The target was UDP-glucose 4-epimerase from Bacillales.

Target sequence: MEKLVATEKAIEVIELLKAKHGNLVFEQSSGCCDGTVPICFTKDGHYISSQLVLLGEIADVPYYIDKHQSEYLKHMQVLVDVMEGQGASFSLESAEGYAFLMKSKIMK

Starting binder: SRLLELAERAKSSREAFRMLDKYAKLLAESPKSESLWFELQRRYIELRRQGRSREEDLREIMRIVAEKADEEIIREIERAVQ

Computed backbone of the complex, before any changes:
């Protein structure tokens, strides 16, 4: 079982964003509150904080997560999905009418 | 400012998140606010790294919008809340 996976629709949206914006990065926000979601942004323009660890890649896009959240998800699979309509605040997919989602389940 | 007053009306983390999303979409749809949108994205990523509440995120984002956004965009955001 892979640690980080994505739905076919999520991959389609990622490819659309790559075509439009170039190299991308995912960062999963700190896990203190409801509505923890990945944020998609361009790779240039900001550094990757030392508090982040690389969880894996989706469609050749690196996915970073806070190191404390990584420990909480140590035994979980992370699934990246996407929905239409409601955007994810200041994530790149919002302008295209999408919102990425993160789901997790126990790895066995 | 009035944007800050509107931000204070969010009564839950879920409501604040929905308001952030709505305002982010409005800014993304205006060519005049493209550079501001990316500036706000950078600030939002920093705020999320701090683990603050969605209500705090909303207040900070609206403070920046009130300071830097074009008046036309501010009025559009205000109308969207009503």
């Amino acid at each position: 079982m892979e640690k980080l996976v994505a739905t076919e629709k999520a991959i389609e949206v990622i490819e659309l964003l790559k075509a439009k914006h170039g190299n991308l990065v995912f960062e999963q926000s700190s896990g203190c509150c409801d509505g923890t979601v990945p944020i998609c942004f361009t790779k240039d323009g900001h550094y990757i904080s030392s508090q982040l660890v690389l969880l894996g890649e989706i469609a050749d896009v690196p996915y970073y997560i806070d190191k404390h959240q990584s420990e909480y998800l140590k035994h979980m699979q992370v699934l990246v999905d996407v929905m239409e309509g409601q955007g994810a605040s200041f994530s790149l997919e919002s302008a295209e009418g999408y919102a990425f989602l993160m789901k997790s389940k126990i790895m066995k | 400012s009035r944007l800050l007053e509107l931000a204070e009306r969010a009564k839950s983390s879920r409501e604040a998140f929905r308001m952030l999303d709505k305002y982010a979409k409005l800014l993304a749809e205006s060519p005049k606010s493209e550079s501001l949108w990316f500036e706000l994205q950078r600030r939002y990523i920093e705020l999320r790294r701090q683990g603050r509440s969605r209500e705090e995120d909303l207040r900070e984002i609206m403070r920046i919008v009130a300071e830097k956004a074009d008046e036309e965009i501010i009025r559009e955001i205000e109308r969207a809340v009503q």

Every structure and binding outcome here is a prediction from a modelled interface, not a measurement.

## Mutant 1: L27V and G51T

With L27V and G51T, the modelled interface deteriorated sharply. Binder L27, in helix 2, had rested against target F90, while G51, in a loop, had only grazed target S30. The mutant could not be placed reliably on the target. Valine may have fallen short of the ring, or threonine may have strained the loop.

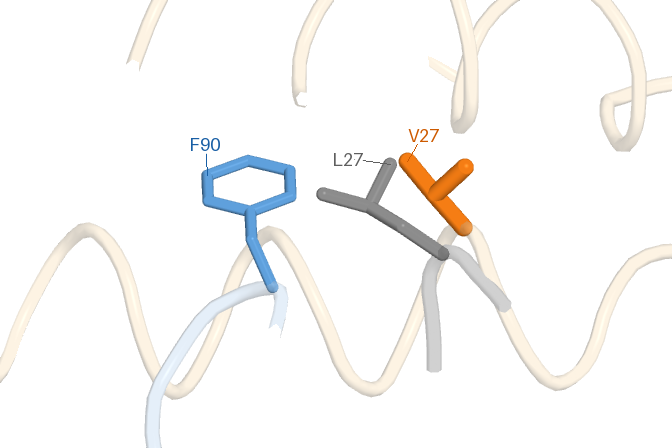
L27V beside target F90, with the old side chain gray, the new one orange and the target blue. Each close-up shows one of several predicted models, with close polar atoms joined by dashes; a bond that most other predictions lack is treated as absent in the text.

## Mutant 2: A24N and S53G

A24N with S53G was disfavored by the calculation. Binder A24, in helix 2, had sat against target S89 and F90; loop residue S53 had no lasting partner. No dependable binding geometry emerged, and the contacts did not reveal which substitution was responsible.

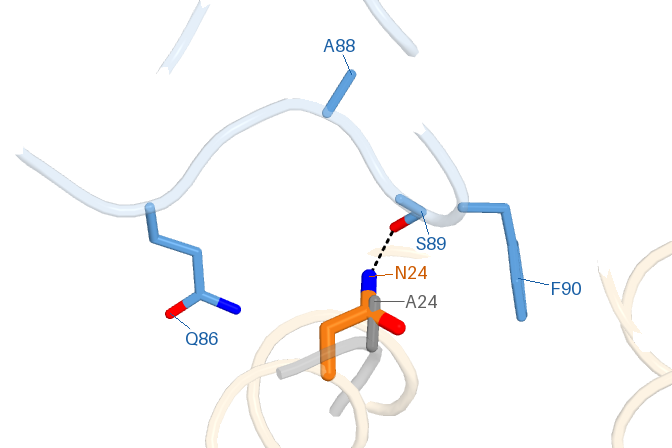
A24N with target Q86, A88, S89 and F90.

## Mutant 3: Y44E and I45V

The helix 3 substitutions Y44E and I45V were predicted to be severely damaging. Binder Y44 had covered target I39, S89 and F90, and I45 had met target I39 and F41. The mutant's placement was uncertain, but a charge and a shorter side chain probably suited this largely nonpolar patch poorly.

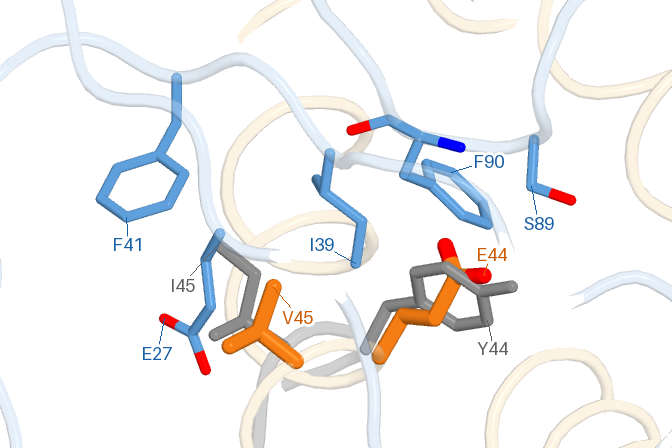
Y44E and I45V with target I39, F41, S89 and F90.

## Mutant 4: Q41I and R48N

Q41I and R48N, also in helix 3, were strongly disfavored. Binder Q41 had hydrogen-bonded to the backbone of target C40 and F90, and R48 to that of target S30. No convincing complex was found. Isoleucine's side chain cannot form hydrogen bonds and asparagine lacks arginine's reach, so either could have contributed.

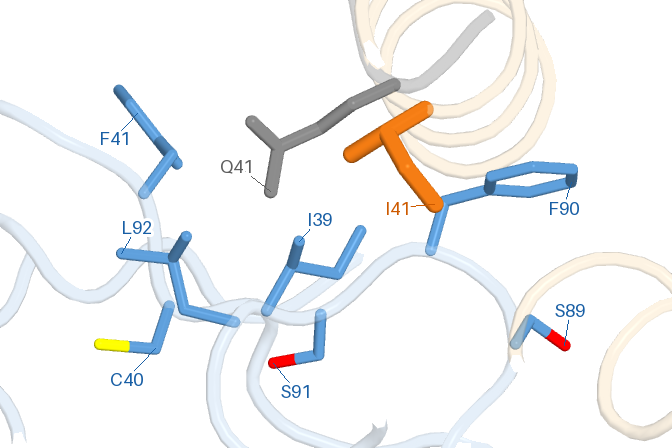
Q41I among target C40, F41 and F90.

## Mutant 5: Y44H and R48K

Under Y44H and R48K, the modelled interface deteriorated greatly. Binder Y44 had lain against target I39 and F90, and R48 against target S29; their replacements could not be located with confidence. Although a ring and a positive charge remained, histidine's smaller surface or lysine's more limited hydrogen bonding may have been insufficient.

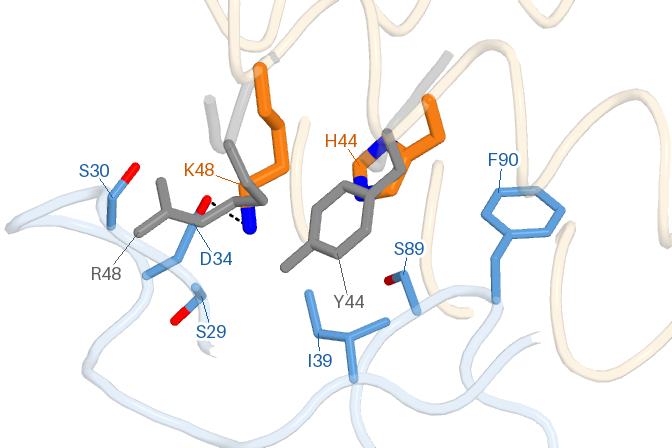
R48K and Y44H with target S29, S30, I39 and F90.

## Mutant 6: K25R and R48W

Combining K25R with R48W was predicted to be very damaging. Binder K25, in helix 2, had donated a hydrogen bond to the backbone of target G85, while R48 had engaged the target's S29–S30 loop. The new arrangement was unresolved. A rigid tryptophan plausibly fitted that polar loop badly, though its effect was not isolated.

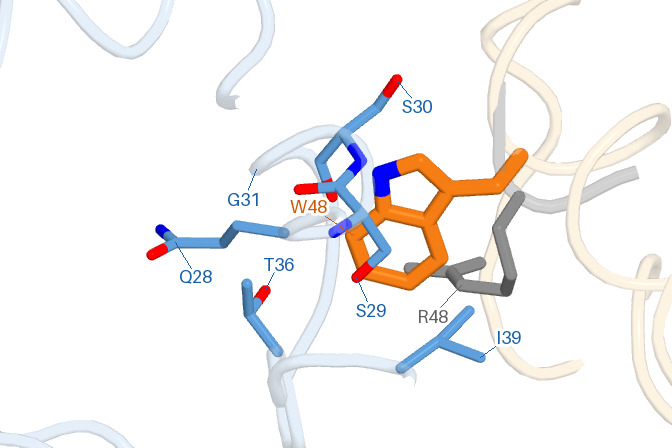
R48W near target S29, S30 and I39.

## Mutant 7: I45N and G51T

I45N with G51T was disfavored, leaving the starting design as the incumbent. Binder I45 had contacted target I39 and F41, where burying a polar amide would probably be costly. The mutant had no trustworthy placement, however, and G51T, shared with mutant 1, remained another possible cause.

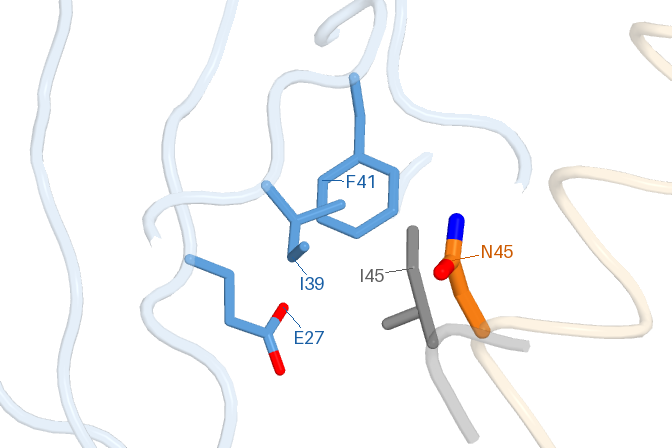
I45N with target E27, I39 and F41.

## Mutant 8: D21N and K25R

With D21N and K25R in helix 2, the modelled interface improved, and both entered the incumbent. Binder N21 kept the hydrogen bond to the backbone of target G87 and added one to target S89, perhaps because an amide can both donate and accept. R25 lost lysine's bond to target G85 and merely brushed that region. Elsewhere, binder R48 and R54 lost bonds to the backbone of target S30 and G35, so the contacts explained the gain only partly.

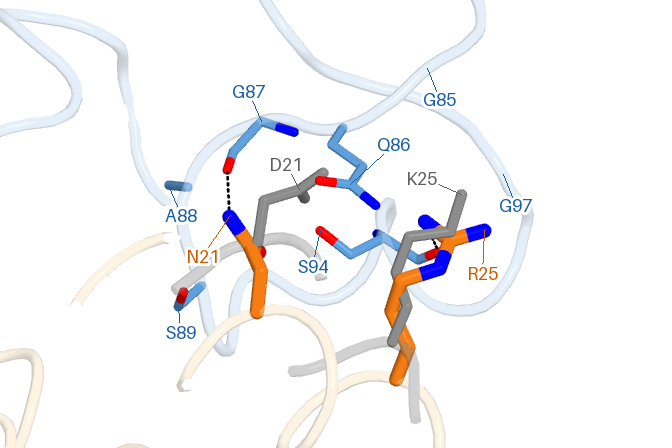
D21N and K25R with target G85, Q86, G87 and S89.

## Mutant 9: L40V and Y44N

L40V and Y44N were heavily disfavored by the calculation. Both helix 3 residues had pressed against target F90, with Y44 also reaching target I39 and S89. No reliable complex resulted, probably because shortening both side chains removed much of the nonpolar cover around that phenylalanine.

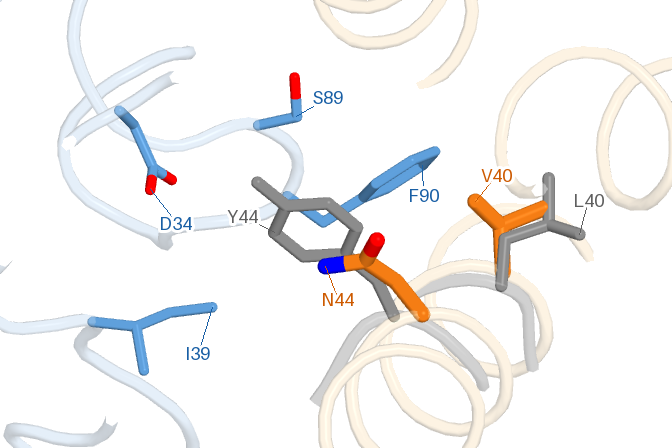
Y44N and L40V with target I39, S89 and F90.

## Mutant 10: R25W and R49F

R25W with R49F was predicted to be highly damaging. Binder R25 had made only glancing contacts, but R49, in helix 3, had formed a salt bridge with target E27 and a hydrogen bond to the backbone of target Y47. Phenylalanine could supply neither, which may explain the mutant's uncertain placement, although tryptophan could also have interfered.

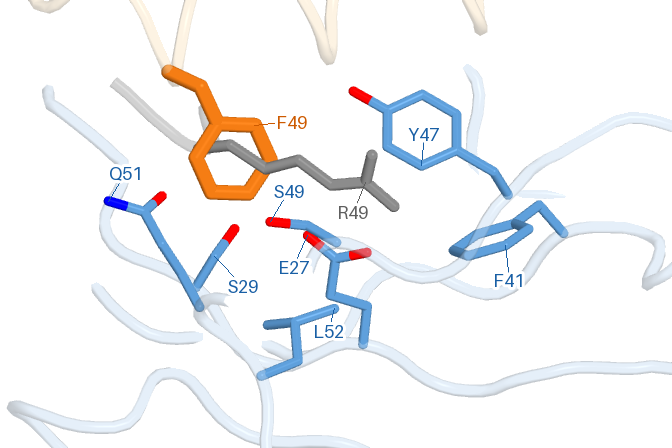
R49F with target E27, Y47 and S49.

## Mutant 11: N21D and W37Y

After N21D and W37Y, the modelled interface deteriorated markedly. Binder N21 had bonded to target G87 and S89, and W37, in helix 3, had spanned target F90, S91 and L92. The new contacts could not be established. Since the starting design had accommodated D21, suspicion fell more on the smaller ring at position 37.

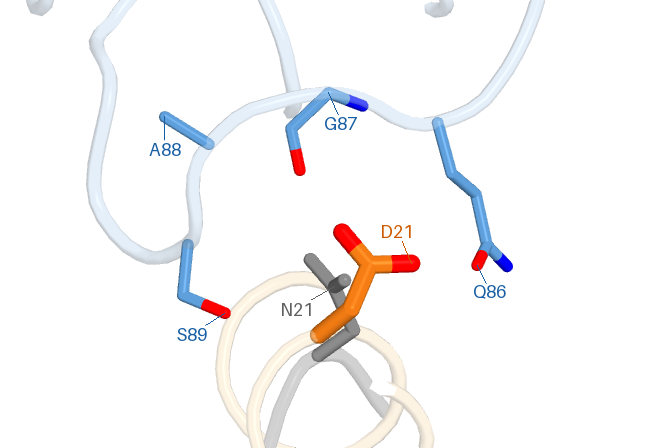
N21D with target Q86, G87, A88 and S89.

## Mutant 12: Y23T and A24D

Y23T and A24D, in helix 2, were predicted to be strongly advantageous and joined the incumbent. Binder A24 had simply touched target F90; D24 lay against target S89 and F90 and hydrogen-bonded to the F90 backbone and to target S94. T23 only skimmed F90, where Y23 had made no stable contact, and binder R25 gained a bond to the backbone of target G85. A carboxylate satisfying polar groups beside the ring was the likeliest explanation, though neither substitution was tested alone.

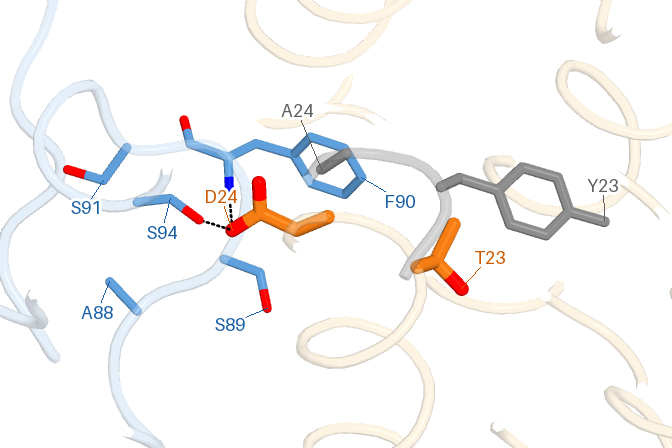
A24D and Y23T with target S89, F90 and S94.

## Mutant 13: L20V and R25P

The helix 2 pair L20V and R25P was strongly disfavored. Binder L20 had lightly touched target S89 and F90, whereas R25 by now hydrogen-bonded to target S94 and the backbone of G85 and Y98. No credible binding arrangement remained. Proline could not replace those bonds and may also have distorted the helix.

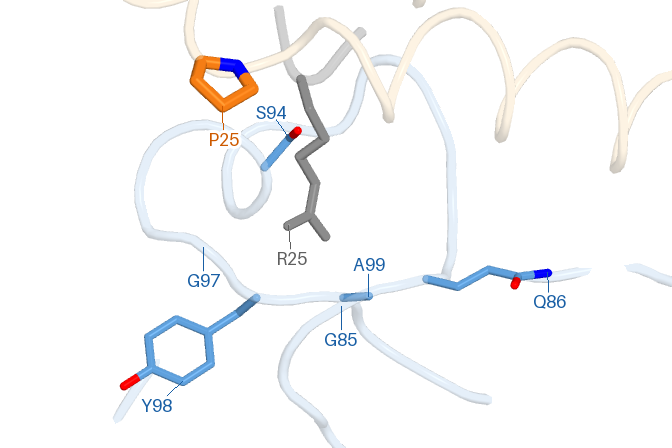
R25P with target G85, S94 and Y98.

## Mutant 14: N21S and R49L

With N21S and R49L, the modelled interface deteriorated steeply. Binder N21 had bonded to target S89 through its own backbone, which serine could in principle also do. Leucine, however, could not reproduce R49's links to target E27 and Y47. The mutant's position was undetermined, but as in mutant 10, losing that arginine was a plausible cause.

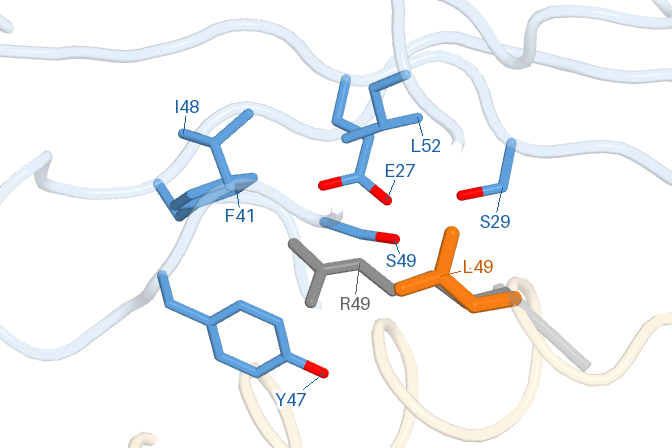
R49L with target E27, Y47 and S49.

## Mutant 15: N21D and D57K

N21D with D57K was favored by the calculation and became the incumbent. In helix 4, binder D57 had lacked a steady partner, whereas K57 formed a salt bridge with target D34. D21 leaned on target Q86 and gave up the bond to S89. Binder R48 gained bonds to the backbone of target D34 and V37, and F17 met target Q86, while D24 and Y44 lost contact with target S89 and I39, respectively. The charge reversal probably helped, though it was not isolated.

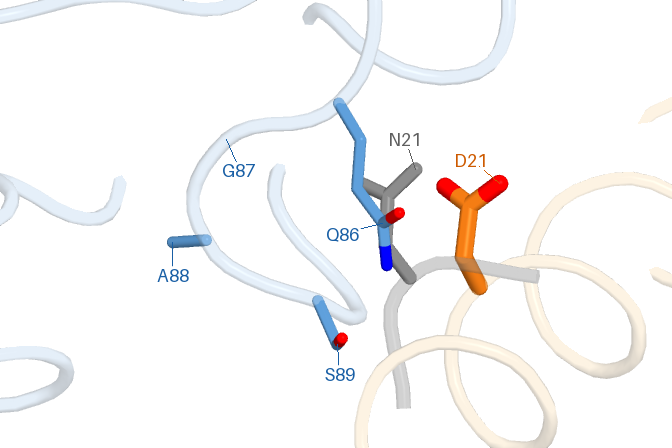
N21D beside target Q86, G87, A88 and S89.

## Mutant 16: R25L and Y44L

R25L and Y44L were predicted to be severely damaging. Binder R25 had bonded to the backbone of target G85, and Y44 had rested on target S89 and F90. The mutant could not be positioned confidently. Leucine offers neither arginine's hydrogen bonds nor tyrosine's broad ring, and either loss may have mattered.

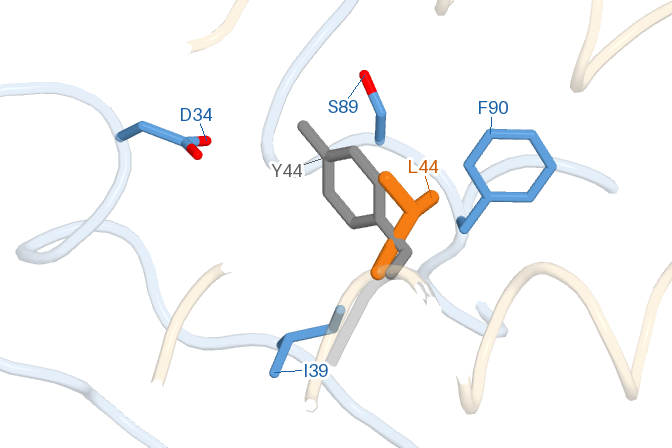
Y44L with target I39, S89 and F90.

## The resulting design

Mutant 15 ranked best, with a predicted interface far better than the starting one. It carried Y23T, A24D, K25R and D57K, position 21 having returned to aspartate.

Final binder: SRLLELAERAKSSREAFRMLDKTDRLLAESPKSESLWFELQRRYIELRRQGRSREEKLREIMRIVAEKADEEIIREIERAVQ

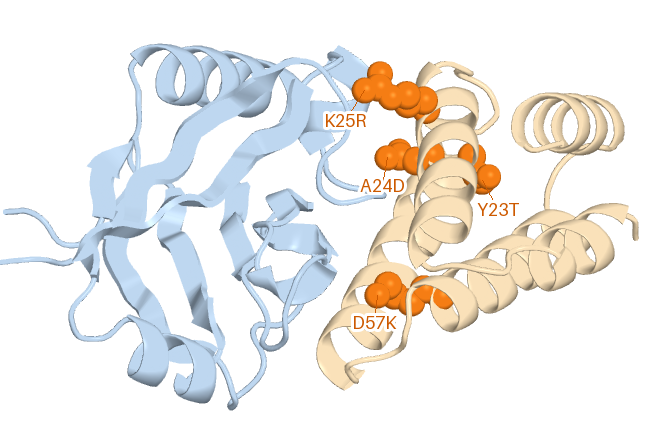
The final complex, with the target pale blue, the binder pale orange and side chains differing from the start as orange spheres.

The predictions favored a binder that surrounded target F90 with large nonpolar or aromatic side chains at W37, L40, Y44 and I61, with I45 covering target I39 and F41. Around that core they favored matched polar groups: Q41 bonding to the backbone of target C40 and F90, D24 to the target's F90 backbone and S94, and the long arginines R25 and R48 to other stretches of target backbone. Positive charges at R49 and K57 complemented target E27 and D34, while binder position 21 accommodated aspartate or asparagine.

Because substitutions came in pairs, individual preferences remained inferences. Taken together, the predictions argued against shrinking the nonpolar core or making it polar, replacing binder Q41, R48 or R49, putting proline in helix 2, or exchanging the loop glycine at position 51 for threonine.